Editing a nanobody against a DUF2147 domain-containing protein

The target is a DUF2147 domain-containing protein from Alphaproteobacteria: MGTWLTDGGKSHVKIEPCGDKLCGAIVWLQEPNNEDGSAKLDVNNGDESLRGRPILGLGLLTNFAAKSASKWEGGRIYNPEDGKTYRSKLELVDPDTLKVSGCFLFFCKDQTWTRVQ

The starting nanobody, numbered sequentially rather than by an antibody scheme: QVQLQESGGGLVQAGGSLRLSCAASGSTLSFDIMGWYRQAPGKQRELVAAIFSNGELLYANSVKGRFTISRDNAANTVYLQMNSLKPEDTAVYYCNVVLFGGPTPEYNYWGQGTQVTVSS

Predicted complex (target, then binder):
């Protein structure tokens, strides 16, 4: 599916098939380390056993089922800032433009990601 | 830094009314979601009502027709008018505000809570 630059330029997410769904992982960070030089870790995860894992390589997107050739629904997006997972959708607006939607309660907000490779 | 100041809780007899207020100070941010949750002893925190930036409202089934959520954008304040109160409404009520920074929340702030006690 491709590698995508998140809005703000802070990360690359590689999206690829995971079974019959799409999944995505962080493959690059603009700032991979904390101010003290240590690697950024998933410290806010609700599962204490996972808090030692690095943000780089983290599975961000899961379970996106194809709705059409350009739309995926029923997905999940993980936010390492609060350690929570939100309902999500994807839409390929054109070959180089991906709309990523996240929802909480009945509110949804879109962000545009652009193709890197 | 956003600070939430809740007010309006207290002790009231069944059938009475209370009006909760929650002012979000220290920010000019326009929150996407403002709402009220409650937690009774031994129970999980539950949504009571939410008001979205597009004007849509959400109510728990247990409070529909009795509670009204509203907001004052100029004062950055959310209100909960609670009418026809029942003993089952006894809980600590928490204000919550949420602002998305992308497809997920960036700011998610909670008040300290205000006690509402409804006597029979």
């Amino acid at each position: 599916m491709g590698t995508w630059l998140t809005d703000g330029g802070k990360s690359h997410v590689k999206i690829e098939p995971c079974g019959d769904k799409l999944c995505g992982a962080i493959v690059w960070l603009q700032e991979p380390n904390n101010e003290d030089g240590s690697a950024k870790l998933d410290v806010n995860n609700g599962d204490e056993s996972l808090r030692g894992r690095p943000i780089l390589g983290l599975g961000l997107l899961t379970n996106f089922a194809a709705k059409s050739a350009s739309k995926w629904e029923g997905g999940r997006i993980y936010n390492p800032e609060d350690g929570k997972t939100y309902r999500s959708k994807l839409e390929l607006v054109d070959p180089d433009t991906l709309k990523v939607s996240g929802c909480f309660l009945f509110f949804c907000k879109d962000q545009t990601w652009t193709r890197v490779q | 830094q956003v600070q939430l100041q809740e007010s309006g809780g207290g002790l009231v007899q069944a059938g009475g009314s209370l009006r909760l207020s929650c002012a979000a100070s220290g920010s000019t941010l326009s929150f996407d979601i403002m709402g009220w949750y409650r937690q009774a002893p031994g129970k999980q925190r539950e949504l009571v009502a939410a008001i979205f930036s597009n004007g849509e409202l959400l109510y728990a089934n247990s409070v529909k027709g009795r509670f009204t959520i509203s907001r004052d954008n100029a004062a950055n304040t959310v209100y909960l008018q609670m009418n026809s109160l029942k003993p089952e409404d006894t809980a600590v009520y928490y204000c919550n505000v949420v602002l998305f920074g992308g497809p997920t929340p960036e700011y998610n702030y909670w008040g300290q809570g205000t006690q509402v006690t409804v006597s029979s």

Nothing here is measured in a lab; every structure and outcome is a computed prediction.

In round 1, what is the predicted consequence of L58E/F100S/T104N/P105I? Greatly reduced binding, so the starting design remains the reference. In that design, binder L58 rests on target F106, and binder F100 on target F104, F107 and K109. Binder T104 and P105 both hydrogen-bond to target N79. The variant has no reliable placement, plausibly because polar side chains replace two hydrophobic contacts.

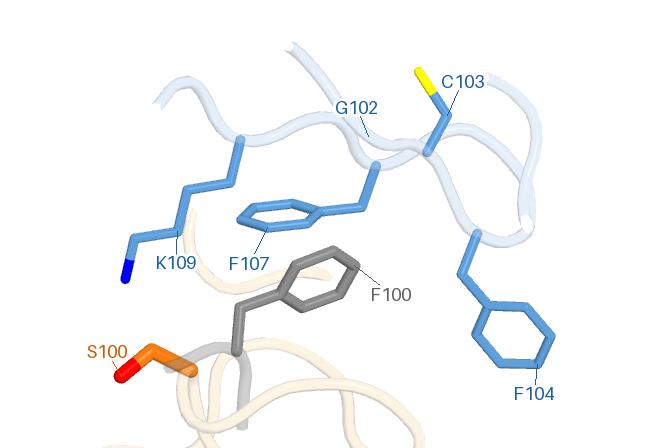
F100S, overlaid on the earlier pose near target F104, F107 and K109, with the old side chain gray, the new one orange and target residues blue. Only one of the repeated predictions is pictured each time, with dashes for its possible hydrogen bonds; the text goes by what most predictions agree on, which may be fewer bonds.

Is A50L/P103L/P105E, in round 2, predicted to be favourable or unfavourable? Strongly unfavourable. Binder A50 only grazes target L105, but binder P103 lies against target I77, V100, S101 and Q111, and binder P105 against target Y86. The variant finds no dependable pose. Losing both prolines may loosen CDR3, though no edit is tested separately.

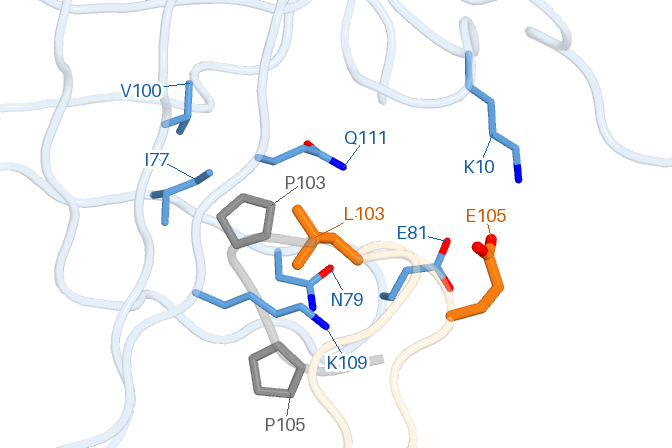
P103L/P105E, overlaid on the earlier pose near target I77, N79, V100 and Q111.

Would round 3's F52S/P103I/T104F leave predicted binding unaffected? No, it rises, and this variant becomes the reference. Binder S52 keeps contact with target F106 and F107 but gives up L105. Binder I103 reaches along the target's strands to S101, G102, K109, D110 and Q111. Binder F104 covers target I77, N79 and Y86 as threonine did, without the hydrogen bond to N79.

Two backbone hydrogen bonds also disappear, while binder D32 gains a salt bridge to target K109. Larger hydrophobic side chains and the new charge pair may outweigh the losses, but the edits share the credit.

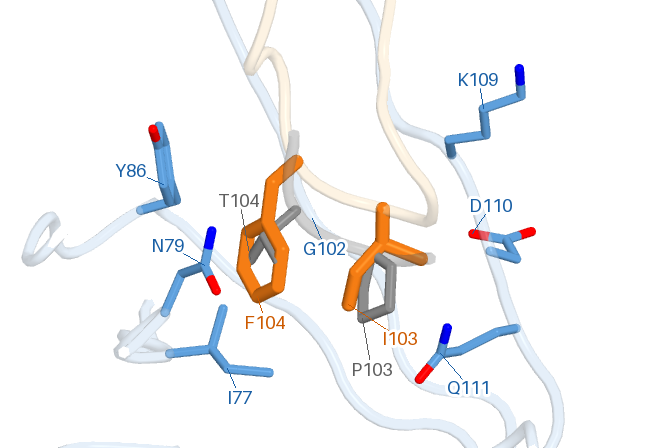
P103I/T104F beside target I77, N79, Y86, K109 and Q111.

What verdict does L57T get in round 4? Neutral; predicted binding is flat and the edit is not kept. Leucine and threonine at this CDR2 position both merely brush target F106, so there seems little to gain or lose.

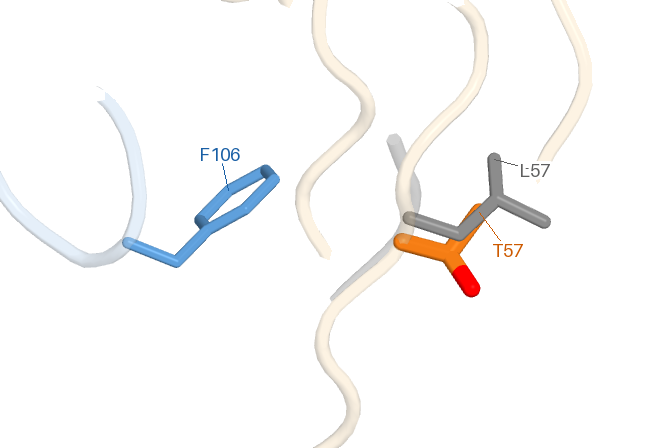
L57T beside target F106.

Is the round 5 variant, E56Y/G102P/E106P, a stronger binder than the reference? No, it is predicted to be far weaker and is dropped. In the reference, binder E56 leans on target F106 and binder G102 grazes target K109. Binder E106 hydrogen-bonds to target N79 while sitting near the like-charged D82. No trustworthy pose emerges, perhaps because two new prolines restrict the CDR3 backbone.

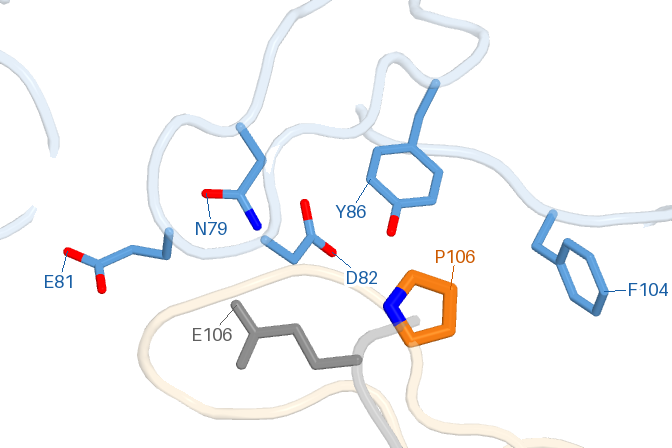
E106P, overlaid on the earlier pose near target N79, D82 and Y86.

Does N108S, in round 6, bind less well than the reference? No, it is expected to bind about as well, and the reference stands. Neither asparagine nor serine at this CDR3 position touches the target consistently, which fits the lack of effect.

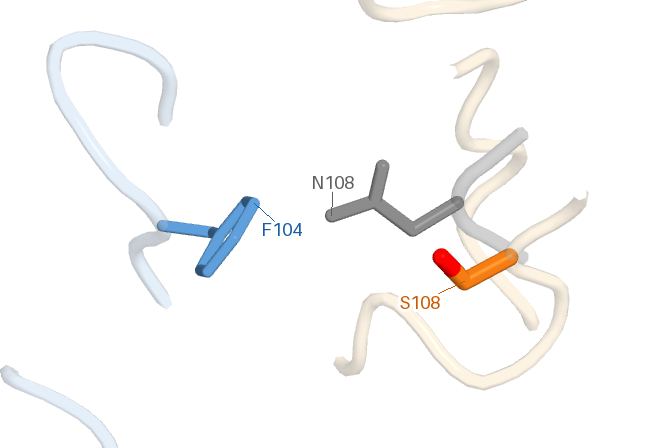
N108S near target F104.

How does I33A/M34A/L58K/F104V affect predicted binding in round 7? It reduces it, so the edits are discarded. Binder A33 still meets target F107 and adds F106, which binder A34 just brushes. Binder K58, however, largely loses leucine's contact with target F106, and binder V104 keeps target N79 and Y86 but no longer reaches I77. Thinner hydrophobic cover at these two sites probably outweighs the contacts gained elsewhere.

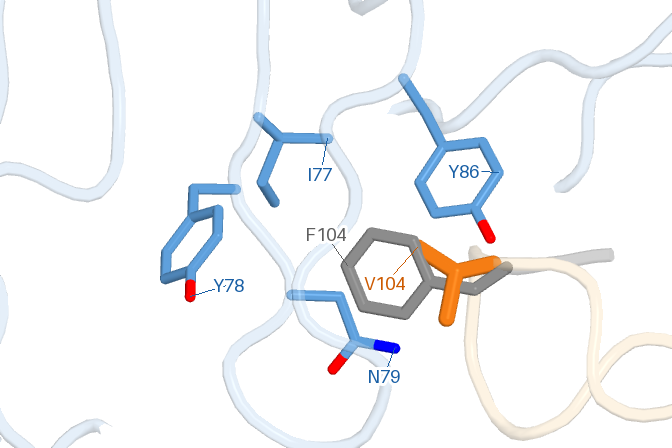
F104V beside target I77, N79 and Y86.

Do the predictions favour round 8's D32S/E56G/I103M/P105G? No, they count heavily against it, and the variant cannot be placed with confidence. Serine cannot form binder D32's salt bridge to target K109. The glycines remove side chains that touch target F106 (from binder E56) and target Y86 and F104 (from binder P105), while flexible methionine replaces branched I103 against the target's strands. Any of these could contribute.

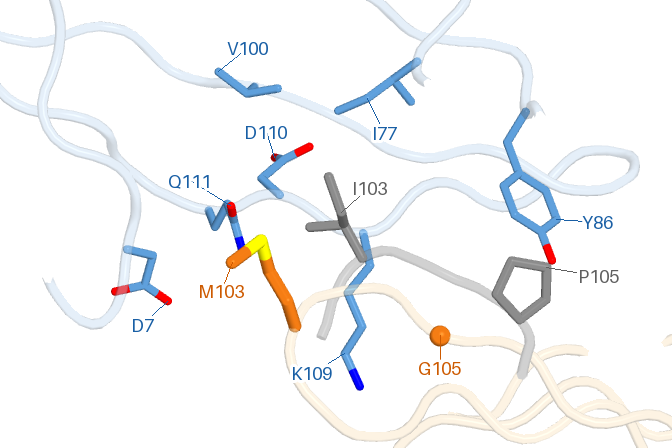
I103M/P105G, overlaid on the earlier pose near target Y86, K109, D110 and Q111.

Is it true that I33V, in round 9, leaves predicted binding unchanged? No, it improves, and this variant is the new reference. Isoleucine at this CDR1 position touches target F107, whereas valine touches both F104 and F107. Binder L47 picks up target L105, and binder A50 and E56 take up target F107 as binder D32 and F100 release it. The gain belongs to this lone edit, and one carbon fewer may let the target's aromatic rings settle more snugly.

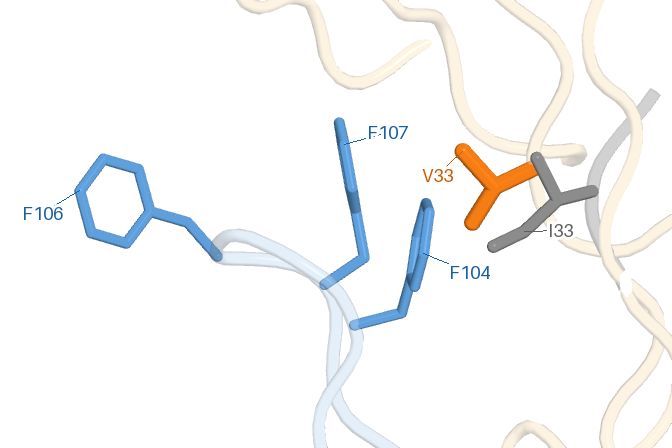
I33V beside target F104, F106 and F107.

What is the verdict on V98W/F100L/I103Q in round 10? Unfavourable; predicted binding falls sharply and the variant is rejected. In the reference, binder V98 contacts target F104, binder F100 contacts target C103, F104 and K109, and binder I103 lies along target K109 to Q111. The variant docks differently, and none of the new residues holds a stable contact. Tryptophan may be too bulky, and glutamine too polar, for the original fit.

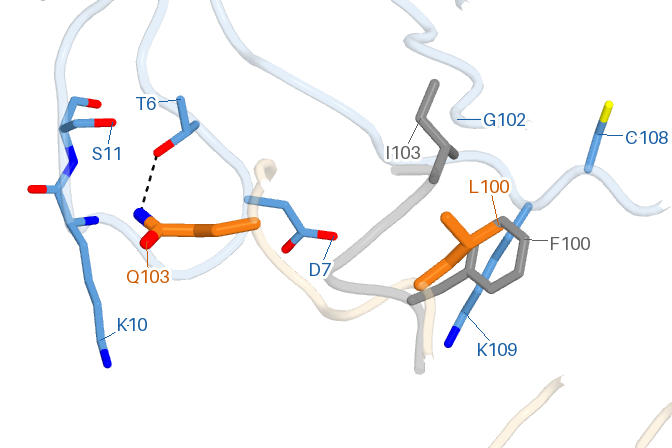
I103Q/F100L, with the old binder overlaid on the new pose, near target T6, D7, K10 and K109.

Does S52Y/F100L/F104R, in round 11, bind more strongly than the reference? No, it is modelled as much weaker and is not kept. Tyrosine adds bulk where binder S52 meets target F107, and leucine removes binder F100's ring from target F104. Arginine puts a charge where binder F104 covers target I77, N79 and Y86. With no reliable pose, the loss of two aromatic contacts is only a plausible cause.

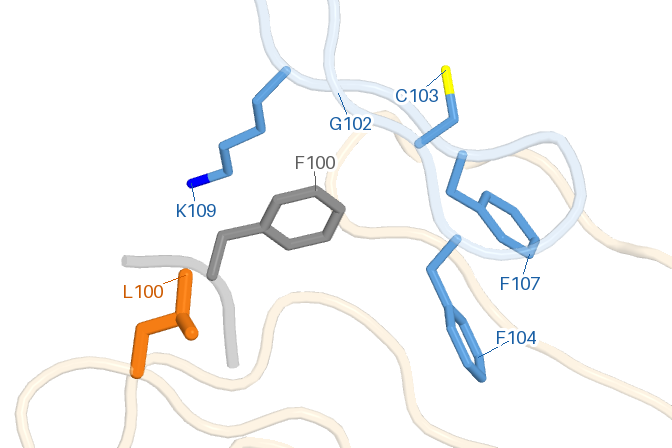
F100L, overlaid on the earlier pose near target C103, F104, F107 and K109.

Is round 12's F31P/S53N/E56D expected to bind less well than the reference? No, about equally well, and the reference is unchanged. Binder positions 31 and 53 make no lasting target contact before or after. Binder D56 keeps both glutamate's charge and its contact with target F107, so little changes at the interface.

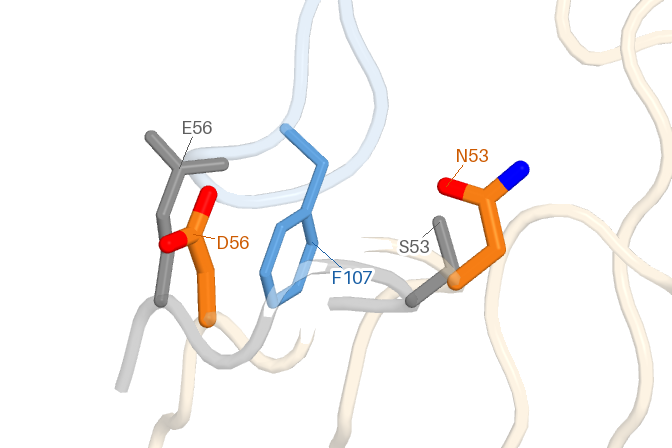
E56D/S53N near target F107.

What does L57T do to predicted binding in round 13, now alongside V33? Essentially nothing, and it is not adopted. Binder T57 grazes target F106, where leucine has no steady contact. Binder S52 and E56 gain target F106 and binder D32 regains F107, while binder A50 and E56 leave F107 and binder L58 leaves target L105. These exchanges appear to cancel.

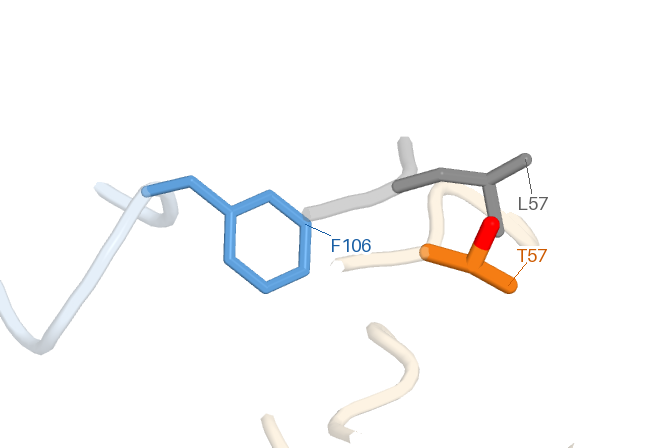
L57T next to target F106.

Is S30I/S53N/L57T/E106G, in round 14, predicted to help or harm binding? It helps, and all four edits enter the reference. Binder position 30 stays clear of the target, binder N53 now contacts target F107, and binder T57 brings the same shifts seen in round 13. Binder G106 only skims target D82, K84 and Y86, losing glutamate's hydrogen bond to N79 but also its negative charge beside D82.

Relief of that repulsion is a reasonable guess, since S53N and L57T both appeared in neutral variants. It is not isolated, though. E106P also removed the charge in round 5, where proline's rigidity or the accompanying edits may have masked any benefit.

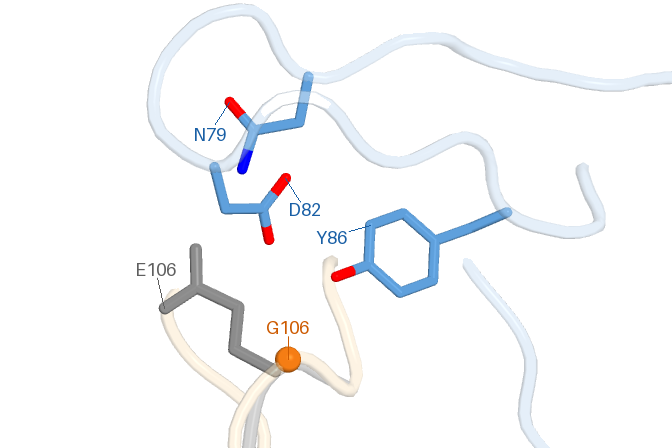
E106G beside target N79, D82 and Y86.

Would V33F/L58V/F104L leave predicted binding intact in round 15? No, it drops steeply, and the reference stays. Each new residue keeps its partners: binder F33 meets target F104 and F107, binder V58 meets target F106, and binder L104 meets target I77, N79 and Y86. Elsewhere, binder D32, L47 and S52 lose target F107, L105 and F106 respectively. The larger residue at 33 may push this target loop away, but the contacts do not fully explain so large a fall.

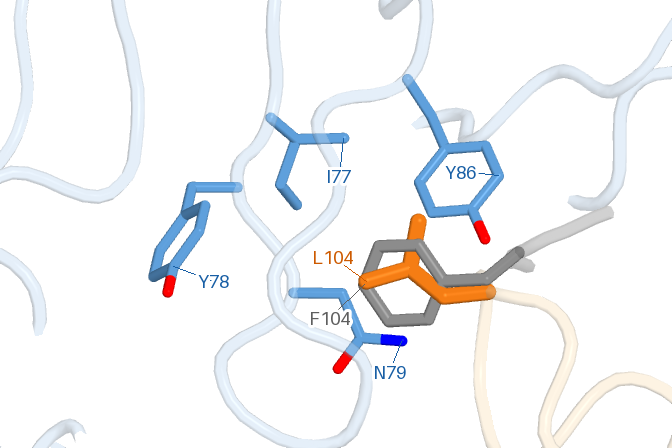
F104L beside target I77, N79 and Y86.

What verdict does D32R/S52F/N53Q/G102E earn in round 16? Strongly unfavourable; predicted binding goes down, no convincing pose remains, and the edits are dropped. Arginine replaces binder D32's salt-bridging charge with one likely to repel target K109. Binder S52 and N53, both against target F107, grow larger, and binder G102, which grazes target K109, becomes acidic. The charge reversal is a natural suspect, though it is not tested alone.

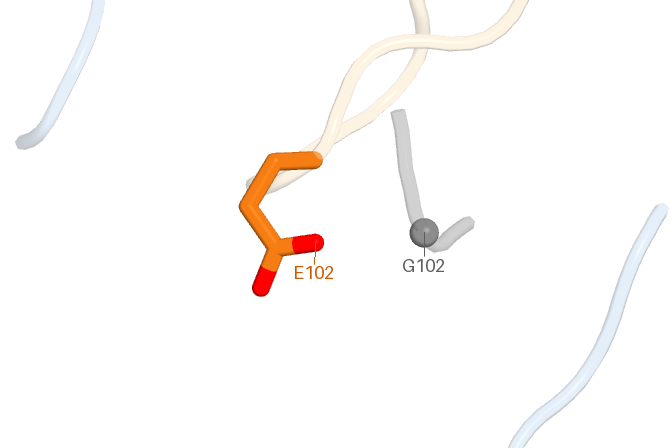
G102E, overlaid on the earlier pose, with no target residue close enough to be drawn.

The best design overall comes from round 14 and carries S30I/I33V/F52S/S53N/L57T/P103I/T104F/E106G. It is predicted to bind far better than the start, with a confidently modelled interface.

Its sequence is: QVQLQESGGGLVQAGGSLRLSCAASGSTLIFDVMGWYRQAPGKQRELVAAISNNGETLYANSVKGRFTISRDNAANTVYLQMNSLKPEDTAVYYCNVVLFGGIFPGYNYWGQGTQVTVSS

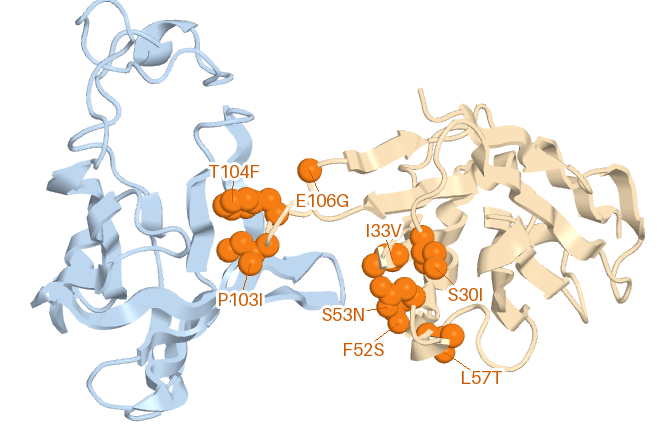
The whole final complex, with the target pale blue, the binder pale orange and side chains that differ from the start as orange spheres.

The predictions favour a binder that wraps the target's hydrophobic stretch of F104, L105, F106 and F107. Binder V33, L47, L58, V98 and F100 supply the nonpolar cover, with S52, N53 and E56 alongside. Valine in place of isoleucine at binder position 33 is the only gain traced to a single edit.

On the target's strands, the predictions favour binder I103 against V100, G102 and K109 to Q111, and an aromatic binder F104 over I77, N79 and Y86, with binder P105 next to it. They also favour an acidic binder residue 32 facing target K109 and, more tentatively, glycine at binder position 106 near target D82.

Every variant that replaces binder D32, L58, F100, I103, F104 or P105 has poorer predicted binding, as do those adding bulk at 33, 52 or 98 or new prolines in CDR3. These changes are best avoided, although each was tried only together with others. Binder positions 31, 57 and 108 appear tolerant of the substitutions tested.